# Tuning a minibinder against an Rrf2 family regulator

The target was an Rrf2 family transcriptional regulator from Nisaea sp., and the binder a helical miniprotein of 65 residues. All structures and binding outcomes described here were computed, and none was measured.

Target sequence: MSQDSRLSGILHVLLHMAEAPGPHTSEALARAMNTNPAAIRRTMAGLRERGYVRAERGNGGGWTITCDCARTTLKDIYFALGQPAIIAMRNRRNAPDCVMEQAVNSSLADTFEAVEALMLQRFSEVTLADLSADFRTRQAQGKESTSLQERHQHMESTP

Starting design: MIELEKLTFYQLEALLESRGVSEGQLDDFFEKFKEETGADDDDPYDARYLKYVDYLEKNYPEYFQ

Folding the sequences together gives this model.
Amino acid sequence: MSQDSRLSGILHVLLHMAEAPGPHTSEALARAMNTNPAAIRRTMAGLRERGYVRAERGNGGGWTITCDCARTTLKDIYFALGQPAIIAMRNRRNAPDCVMEQAVNSSLADTFEAVEALMLQRFSEVTLADLSADFRTRQAQGKESTSLQERHQHMESTP
Amino acid sequence: MIELEKLTFYQLEALLESRGVSEGQLDDFFEKFKEETGADDDDPYDARYLKYVDYLEKNYPEYFQ
């Protein structure tokens, strides 16, 4: 659970813009992402702030990626989002002088730091271009699977 | 006291969400801001951001204490 469907949604929008033909208007992106144009415009405001997109023709115009997808990592996008918490646990502060509470909080903090470090390492190893290449591979496999599935649909509906 | 002008756009949104604003309301706030003030998507970023903060504080003060 997280307010961070935003990371996934932003990556999806950027991937779509990198892979699909334009123009990428707010309306076109909203249809592609199964959302509304206002949500797209709001998302783009934050991305434009960070230099990942630009508006082509003012209000309601098309959107263009302005970052280098081969060099832009998941870590870059995560930082653009303000490093939202991915682990939604907070340490208790009910008894600050309690040695047991201090020991628990210290151990949890050490673990959270290790998890965050691993996450950031993995995010730094994946670029938007890597996602795009993986998407193209899955898309080709999906088209092959869909074709086979269509030929066998009547067999699967026998039960 | 939070210095709103020093937040990023997404940090401002996260603050509002922490105070009960839904994603749908955020969409409405931003769209109404642009309609009512004439802000453009390609306006200089810093100036537009400050106008948005001012707009929110004026029209939705309940989320800023």

The binder's first helix laid Phe9 and Tyr10 against the target around Gly46. Its second helix set Leu26 and Phe30 beside target Arg42, and acidic side chains from both helices paired with target Arg6, Arg41 and Arg42. The following loop offered the backbone of Asp41, Asp42 and Asp43 to target Arg48, while Tyr45, in the third helix, rested on target Glu49. Each round of swaps was made on the best design so far, the incumbent.

## Round 1: Phe9→Tyr

Binder Phe9 lay against target Arg42, Ala45 and Gly46, with a backbone hydrogen bond to target Glu49. The binder bearing Phe9→Tyr underperformed the incumbent in the prediction and was dropped. Tyrosine kept the same contacts, so they do not explain the loss. Perhaps its hydroxyl gave up water without finding a partner.

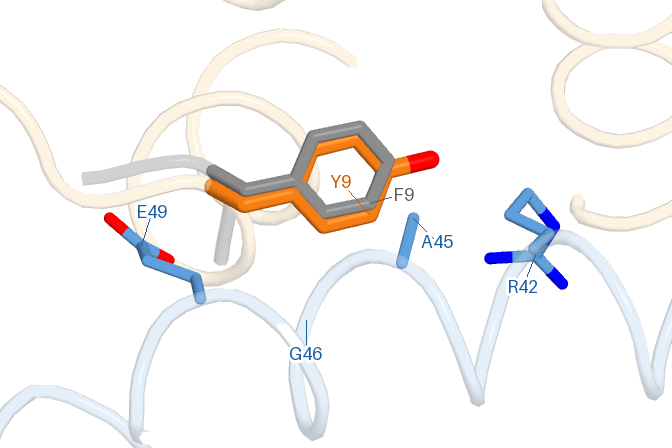
Phe9→Tyr beside target Arg42, Ala45, Gly46 and Glu49, with the old side chain gray, the new one orange and target residues blue. The close-ups each come from a single predicted structure, whose polar contacts are dashed; a bond that most other predictions lack is treated as absent in the text.

## Round 2: Lys34→Glu

Binder Lys34, in the second helix, held its positive charge near target Arg41. Lys34→Glu was a predicted improvement and became the incumbent. The glutamate lay along that arginine and formed a salt bridge, so the likely gain was repulsion turned into attraction. Binder Asp41 also gained a salt bridge to target Arg48.

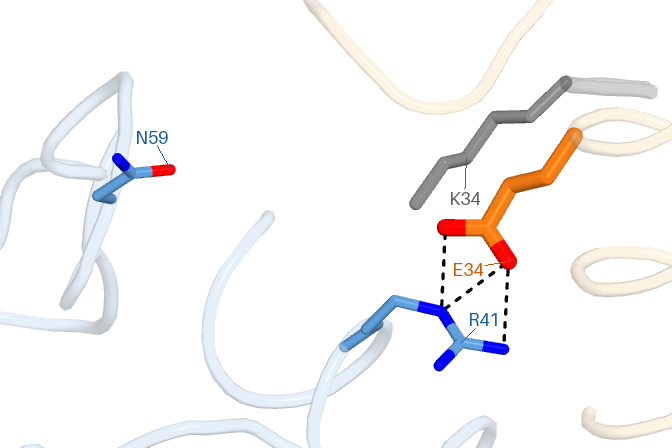
Lys34→Glu with target Arg41 and Asn59.

## Round 3: Leu26→Asp/Asp40→Ser/Asp41→Pro/Tyr45→His

Binder Leu26 leaned on target Arg42, Asp40 grazed target Arg57, Asp41 paired with target Arg48, and Tyr45 covered target Ala45 and Glu49. The variant was predicted to engage the target far less strongly than the incumbent and was discarded. It could not be placed reliably, so no swap can be singled out, though proline may have distorted the loop.

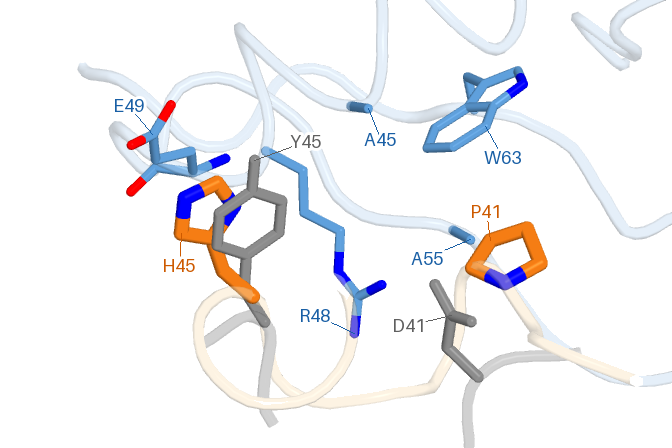
Asp41→Pro/Tyr45→His laid onto the earlier design's pose, near target Ala45, Arg48, Glu49 and Trp63.

## Round 4: Glu13→Met/Phe30→Gly/Glu34→Val/Asp42→Asn

Binder Glu13, Glu34 and Asp42 formed salt bridges with target Arg42, Arg41 and Arg57, respectively, and Phe30 spanned target Arg41, Arg42 and Ala45. The change seemed to hurt badly in the model, and the incumbent stayed. Again no trustworthy pose emerged. Stripping away acids and an aromatic ring together probably left little to hold this basic surface.

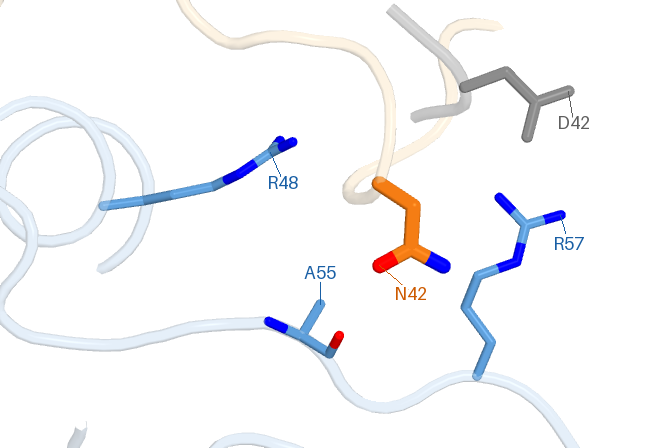
Asp42→Asn laid onto the earlier design's pose, near target Arg48, Ala55 and Arg57.

## Round 5: Tyr10→Ala/Asp43→Ser

Binder Tyr10 nestled among target Ile10, Gly46 and Leu81 and hydrogen-bonded to the backbone of target Thr43 and Leu47. Asp43 only brushed target Arg48. The variant was computed to bind far more weakly and was not kept. Ala10 scarcely reached the target, Ser43 made no lasting contact, and the binder shifted. Emptying the hydrophobic pocket was the likelier cause, although the swaps were not separated.

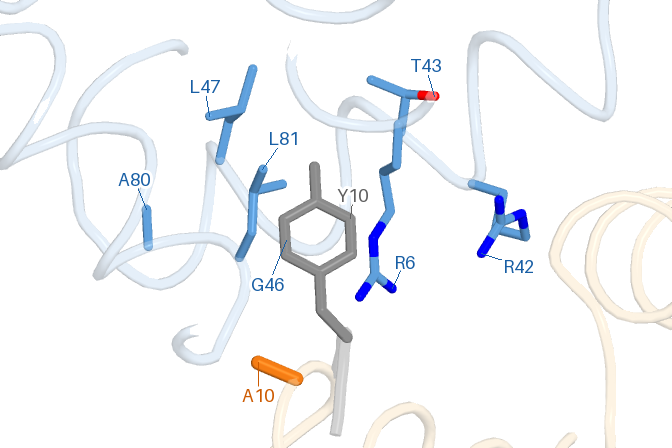
Tyr10→Ala among target Thr43, Gly46, Leu47 and Leu81.

## Round 6: Gln11→Phe/Leu26→Tyr/Glu31→Gln/Glu34→Asp

Binder Gln11 skimmed target Gly82 and Glu31 skimmed target Ala38 and Arg41, while Leu26 met target Arg42 and Glu34 paired with target Arg41. In silico, these swaps lowered affinity sharply, and they were dropped. Phe11 found no partner, Tyr26 and Asp34 kept the old partners, and Gln31 hydrogen-bonded to the backbone of target Ala38. But the pose moved, pulling binder Phe9 off target Gly46 and Tyr10 off target Ile10, which plausibly outweighed the new contacts.

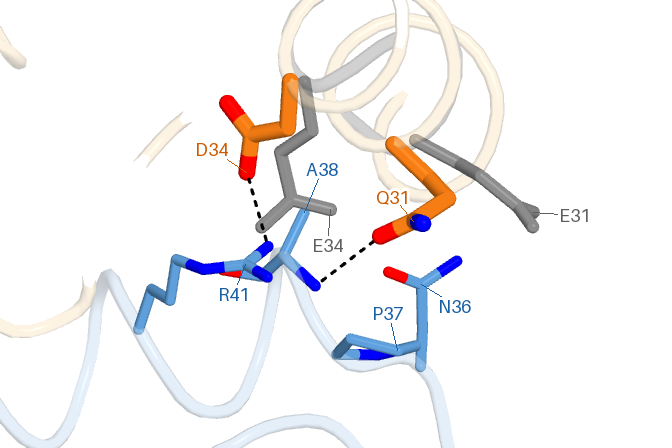
Glu31→Gln/Glu34→Asp near target Asn36, Pro37, Ala38 and Arg41, with the old binder laid onto the new pose.

## Round 7: Tyr45→Ala/Arg48→Gln

In the third helix, binder Tyr45 touched target Ala45 and Glu49. Binder Arg48 had no steady partner but had started out near the target's own Arg48. The binder bearing Tyr45→Ala/Arg48→Gln outperformed the incumbent in the model and replaced it. Ala45 still reached target Glu49, Gln48 hydrogen-bonded to target Arg48, and binder Asp41 settled against target Trp63. Relief of charge repulsion may have contributed, but neither swap was tested alone.

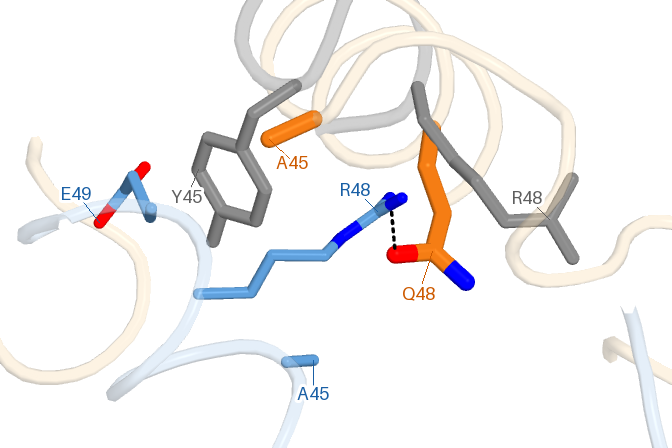
Tyr45→Ala/Arg48→Gln with target Ala45, Arg48 and Glu49.

## Round 8: Ala45→Asn

The binder's new Ala45 rested against target Glu49. Ala45→Asn was a large predicted setback and was discarded. Asparagine made no stable contact, and binder Asp43 lost its backbone hydrogen bond to target Arg48. A polar residue with little liking for helices may have unsettled the adjoining loop.

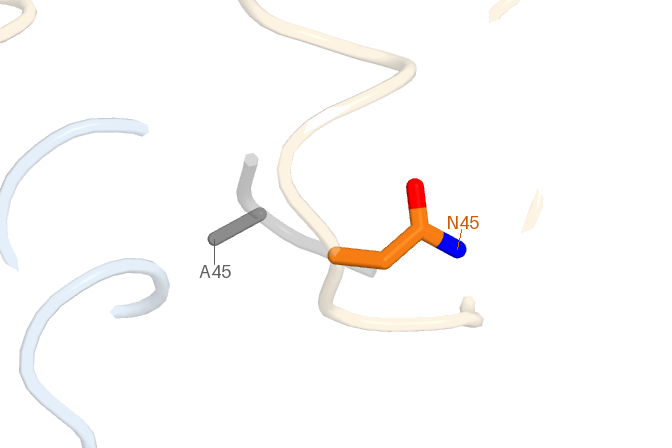
Ala45→Asn with the old binder laid onto the new pose and no target residue close enough to draw.

## Round 9: Thr8→Arg/Tyr10→Asn/Glu31→Tyr/Asp41→Phe

Binder Thr8 lay at the fringe of target Glu49 and Arg50, and Tyr10 filled its pocket. Glu31 touched target Ala38, and Asp41 met target Arg48, Ala55 and Trp63. The variant was expected to engage the target far less strongly, so the incumbent stood. In a shifted pose, Arg8 reached target Glu49, Tyr31 stayed by target Ala38, and Phe41 moved to target Ala45. Asn10 hydrogen-bonded to target Arg6, Gly46 and Glu49 but abandoned target Ile10 and Leu81, suggesting that polar contacts could not replace a buried ring.

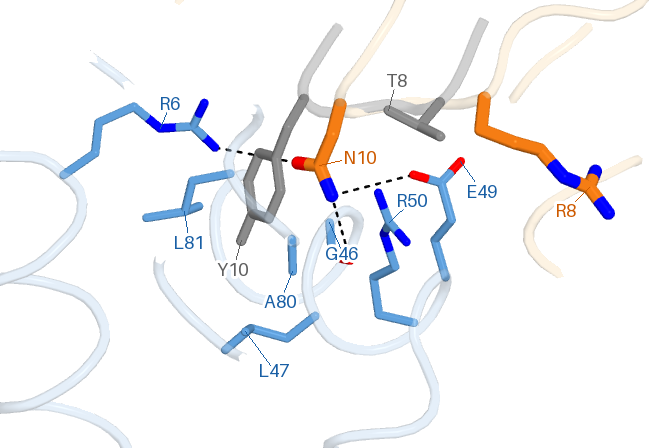
Tyr10→Asn/Thr8→Arg near target Arg6, Gly46, Glu49, Arg50 and Leu81.

## Round 10: Ala45→Gly

This swap removed the methyl group that binder Ala45 presented to target Glu49. The change seemed to hurt predicted binding and was not kept. Glycine hardly reached the glutamate. Like asparagine, it gave up a contact that both tyrosine and alanine had made, and it probably weakened the helix too.

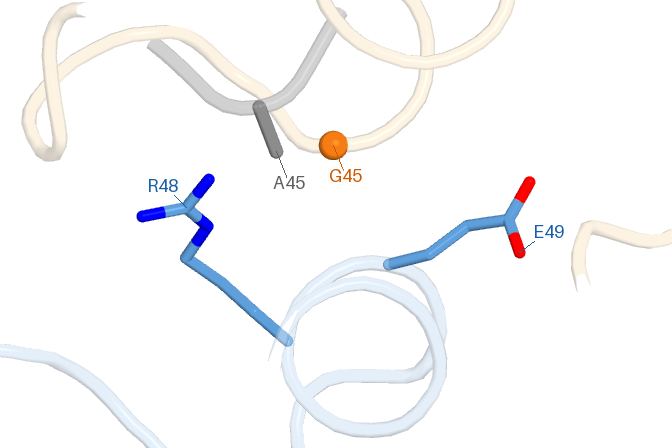
Ala45→Gly beside target Arg48 and Glu49.

## Round 11: Asp41→Tyr

Binder Asp41 hydrogen-bonded through its backbone to target Arg48 and lay against target Ala55 and Trp63. With Asp41→Tyr, the binder was computed to bind about as strongly as the incumbent, which stayed. Tyrosine preserved those contacts and spread onto target Arg48 and Asn59. The backbone bond apparently mattered more than the side chain's identity.

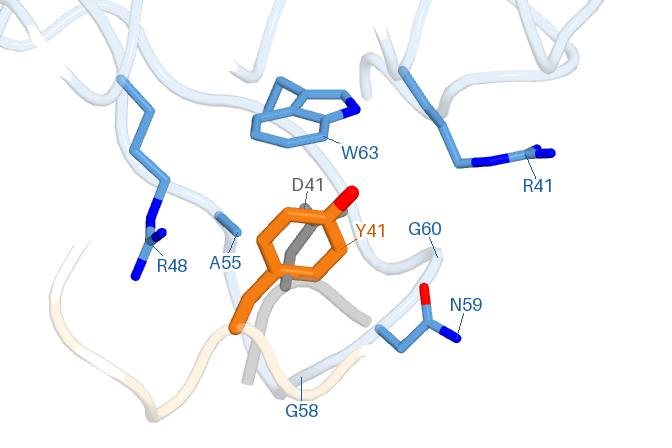
Asp41→Tyr with target Arg48, Ala55, Asn59 and Trp63.

## Round 12: Glu34→Tyr

Binder Glu34 lay along target Arg41 in a salt bridge. In silico, Glu34→Tyr left affinity essentially unaltered, and glutamate was retained. The ring lay against the arginine, whose salt bridge passed to binder Asp41. Either that compensated, or the gain in round 2 had come mostly from removing lysine's charge.

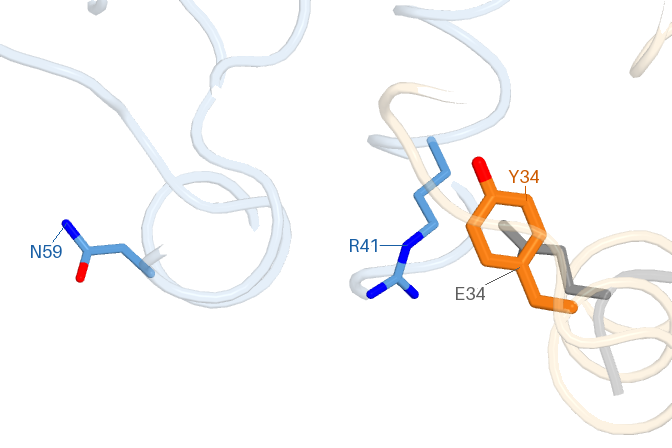
Glu34→Tyr with target Arg41 and Asn59.

## Round 13: Asp42→Ser

Binder Asp42, in the loop, made only glancing contact with target Arg57. The binder bearing Asp42→Ser was predicted to perform like the incumbent and was not adopted. Serine had no steady partner, so this peripheral contact was probably worth little.

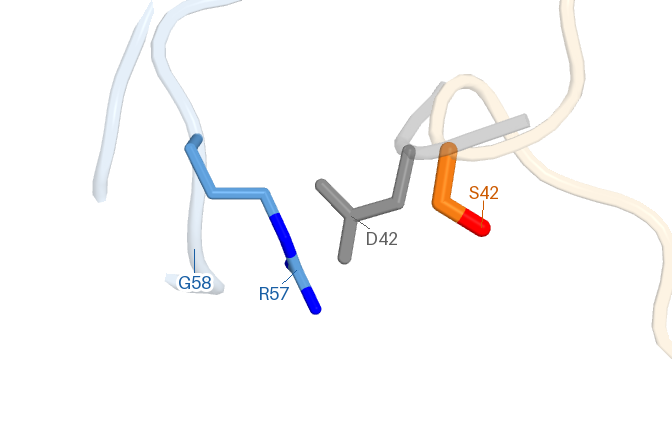
Asp42→Ser near target Arg57 and Gly58.

## Round 14: Tyr10→Arg/Phe30→Tyr

Binder Tyr10 occupied the pocket by target Ile10 and Leu81, and Phe30 lay across target Arg41, Arg42 and Ala45. The pair was likely a major setback, by the model's account, and was dropped. The binder shifted, Arg10 left the pocket for target Gly82, and Tyr30 lost target Ala45. A positive charge seems ill suited to a hydrophobic site flanked by target Arg6, though Tyr30 may have shared the blame.

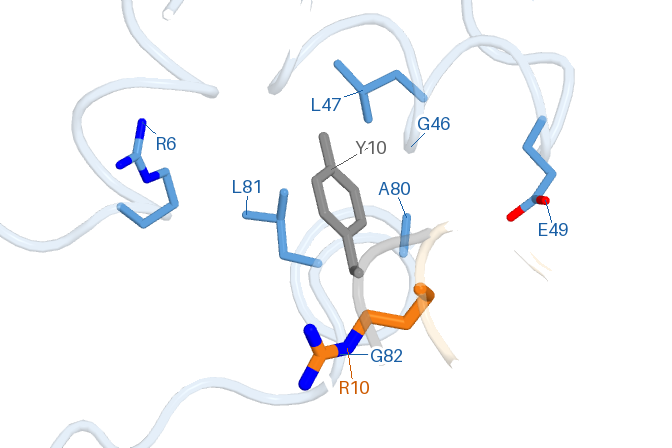
Tyr10→Arg near target Arg6, Gly46, Leu81 and Gly82.

## Round 15: Thr8→Trp/Phe9→Trp

Binder Thr8, just before the first helix, grazed target Glu49 and Arg50, while Phe9 covered target Arg42, Ala45 and Gly46. In the model this variant engaged the target less strongly, and it was set aside. Trp8 leaned on target Arg50, and Trp9 traded target Arg42 for closer contact with Glu49. The site may dislike rings larger than phenylalanine's, which would fit round 1, but Trp8 confounded the comparison.

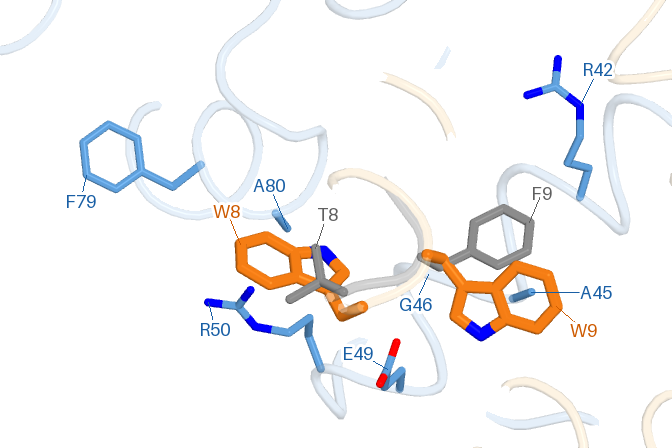
Phe9→Trp/Thr8→Trp with target Arg42, Ala45, Gly46, Glu49 and Arg50.

## Round 16: Leu26→Ile/Asp43→Ala

Binder Leu26 rested on target Arg42, and the backbone of Asp43 hydrogen-bonded to target Arg48. The change seemed to hurt predicted binding severely and was discarded. Both contacts survived, and only binder Phe30's contact with target Ala45 was lost, which hardly explains so large a drop. Isoleucine's branching or the loss of an acid near target Arg48 might have been responsible.

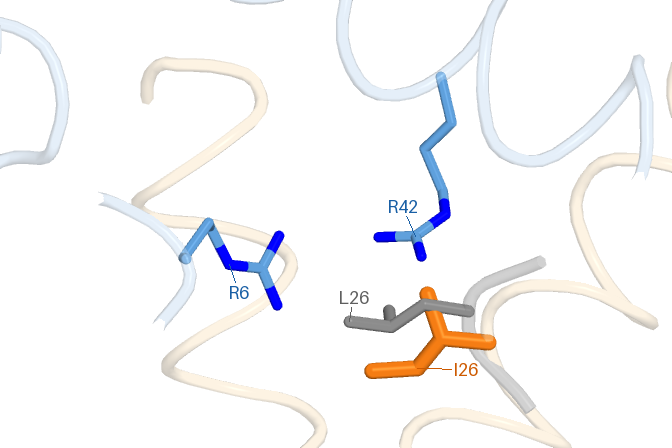
Leu26→Ile beside target Arg6 and Arg42.

## Round 17: Tyr10→Phe/Glu13→Tyr/Ala14→His/Pro61→Gly

Binder Tyr10 sat in its pocket with hydrogen bonds to the target backbone, and Glu13 formed salt bridges with target Arg6 and Arg42. Ala14 and Pro61 had no steady target contact. The variant was computed to bind more strongly and became the incumbent. Phe10 gave up the hydrogen bonds but added target Arg6 and Leu47 to its packing partners. Tyr13 lay along target Arg42 and hydrogen-bonded to its backbone, His14 just reached target Arg6, and Gly61 stayed clear. Better aromatic packing was a plausible cause, but no single swap can be credited.

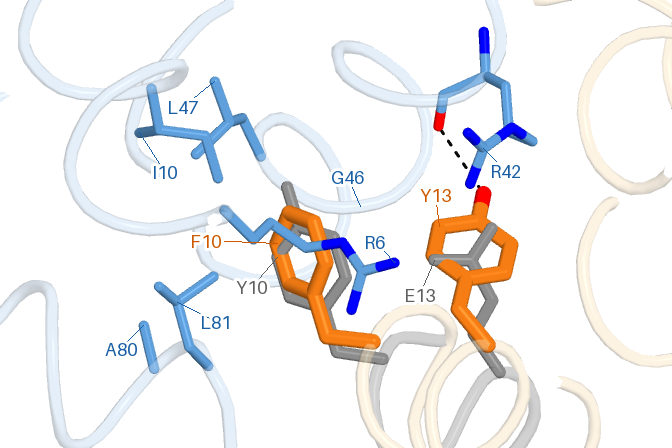
Tyr10→Phe/Glu13→Tyr with target Arg6, Ile10, Arg42, Leu47 and Leu81.

## The resulting design

The best design combined Lys34→Glu, Tyr45→Ala/Arg48→Gln and Tyr10→Phe/Glu13→Tyr/Ala14→His/Pro61→Gly. It was predicted to bind far better than the start, with a confidently modelled interface.

Final sequence: MIELEKLTFFQLYHLLESRGVSEGQLDDFFEKFEEETGADDDDPADAQYLKYVDYLEKNYGEYFQ

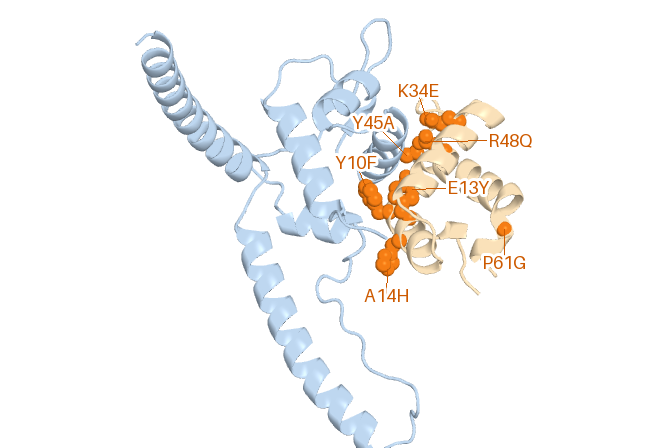
The final complex, with the target pale blue, the binder pale orange and side chains that differ from the start as orange spheres.

## What this target wants

The predictions favored an aromatic core against the target helix running through Arg42 and Gly46. At binder position 10, that meant Phe or Tyr reaching target Ile10 and Leu81, since every variant with a small, polar or charged residue there fared far worse, albeit alongside other swaps. Position 9 preferred Phe to Tyr. Tyr13, Leu26 and Phe30 surrounded target Arg42 in the best design, though none was tested alone.

Around that core, the models favored acidic or neutral partners for the target's arginines. Binder Glu17, Glu23 and Asp27 paired with target Arg6 or Arg42, position 34 accepted Glu or Tyr opposite target Arg41, and Gln48 met target Arg48. That arginine also held the loop backbone at binder positions 41 and 43, while the side chains at 41 and 42 tolerated change. Position 45 favored Ala over Gly or Asn.

The things to avoid, on these predictions, were positive charge facing the arginines, poor helix formers at position 45, and new peripheral contacts bought by dislodging the aromatic core.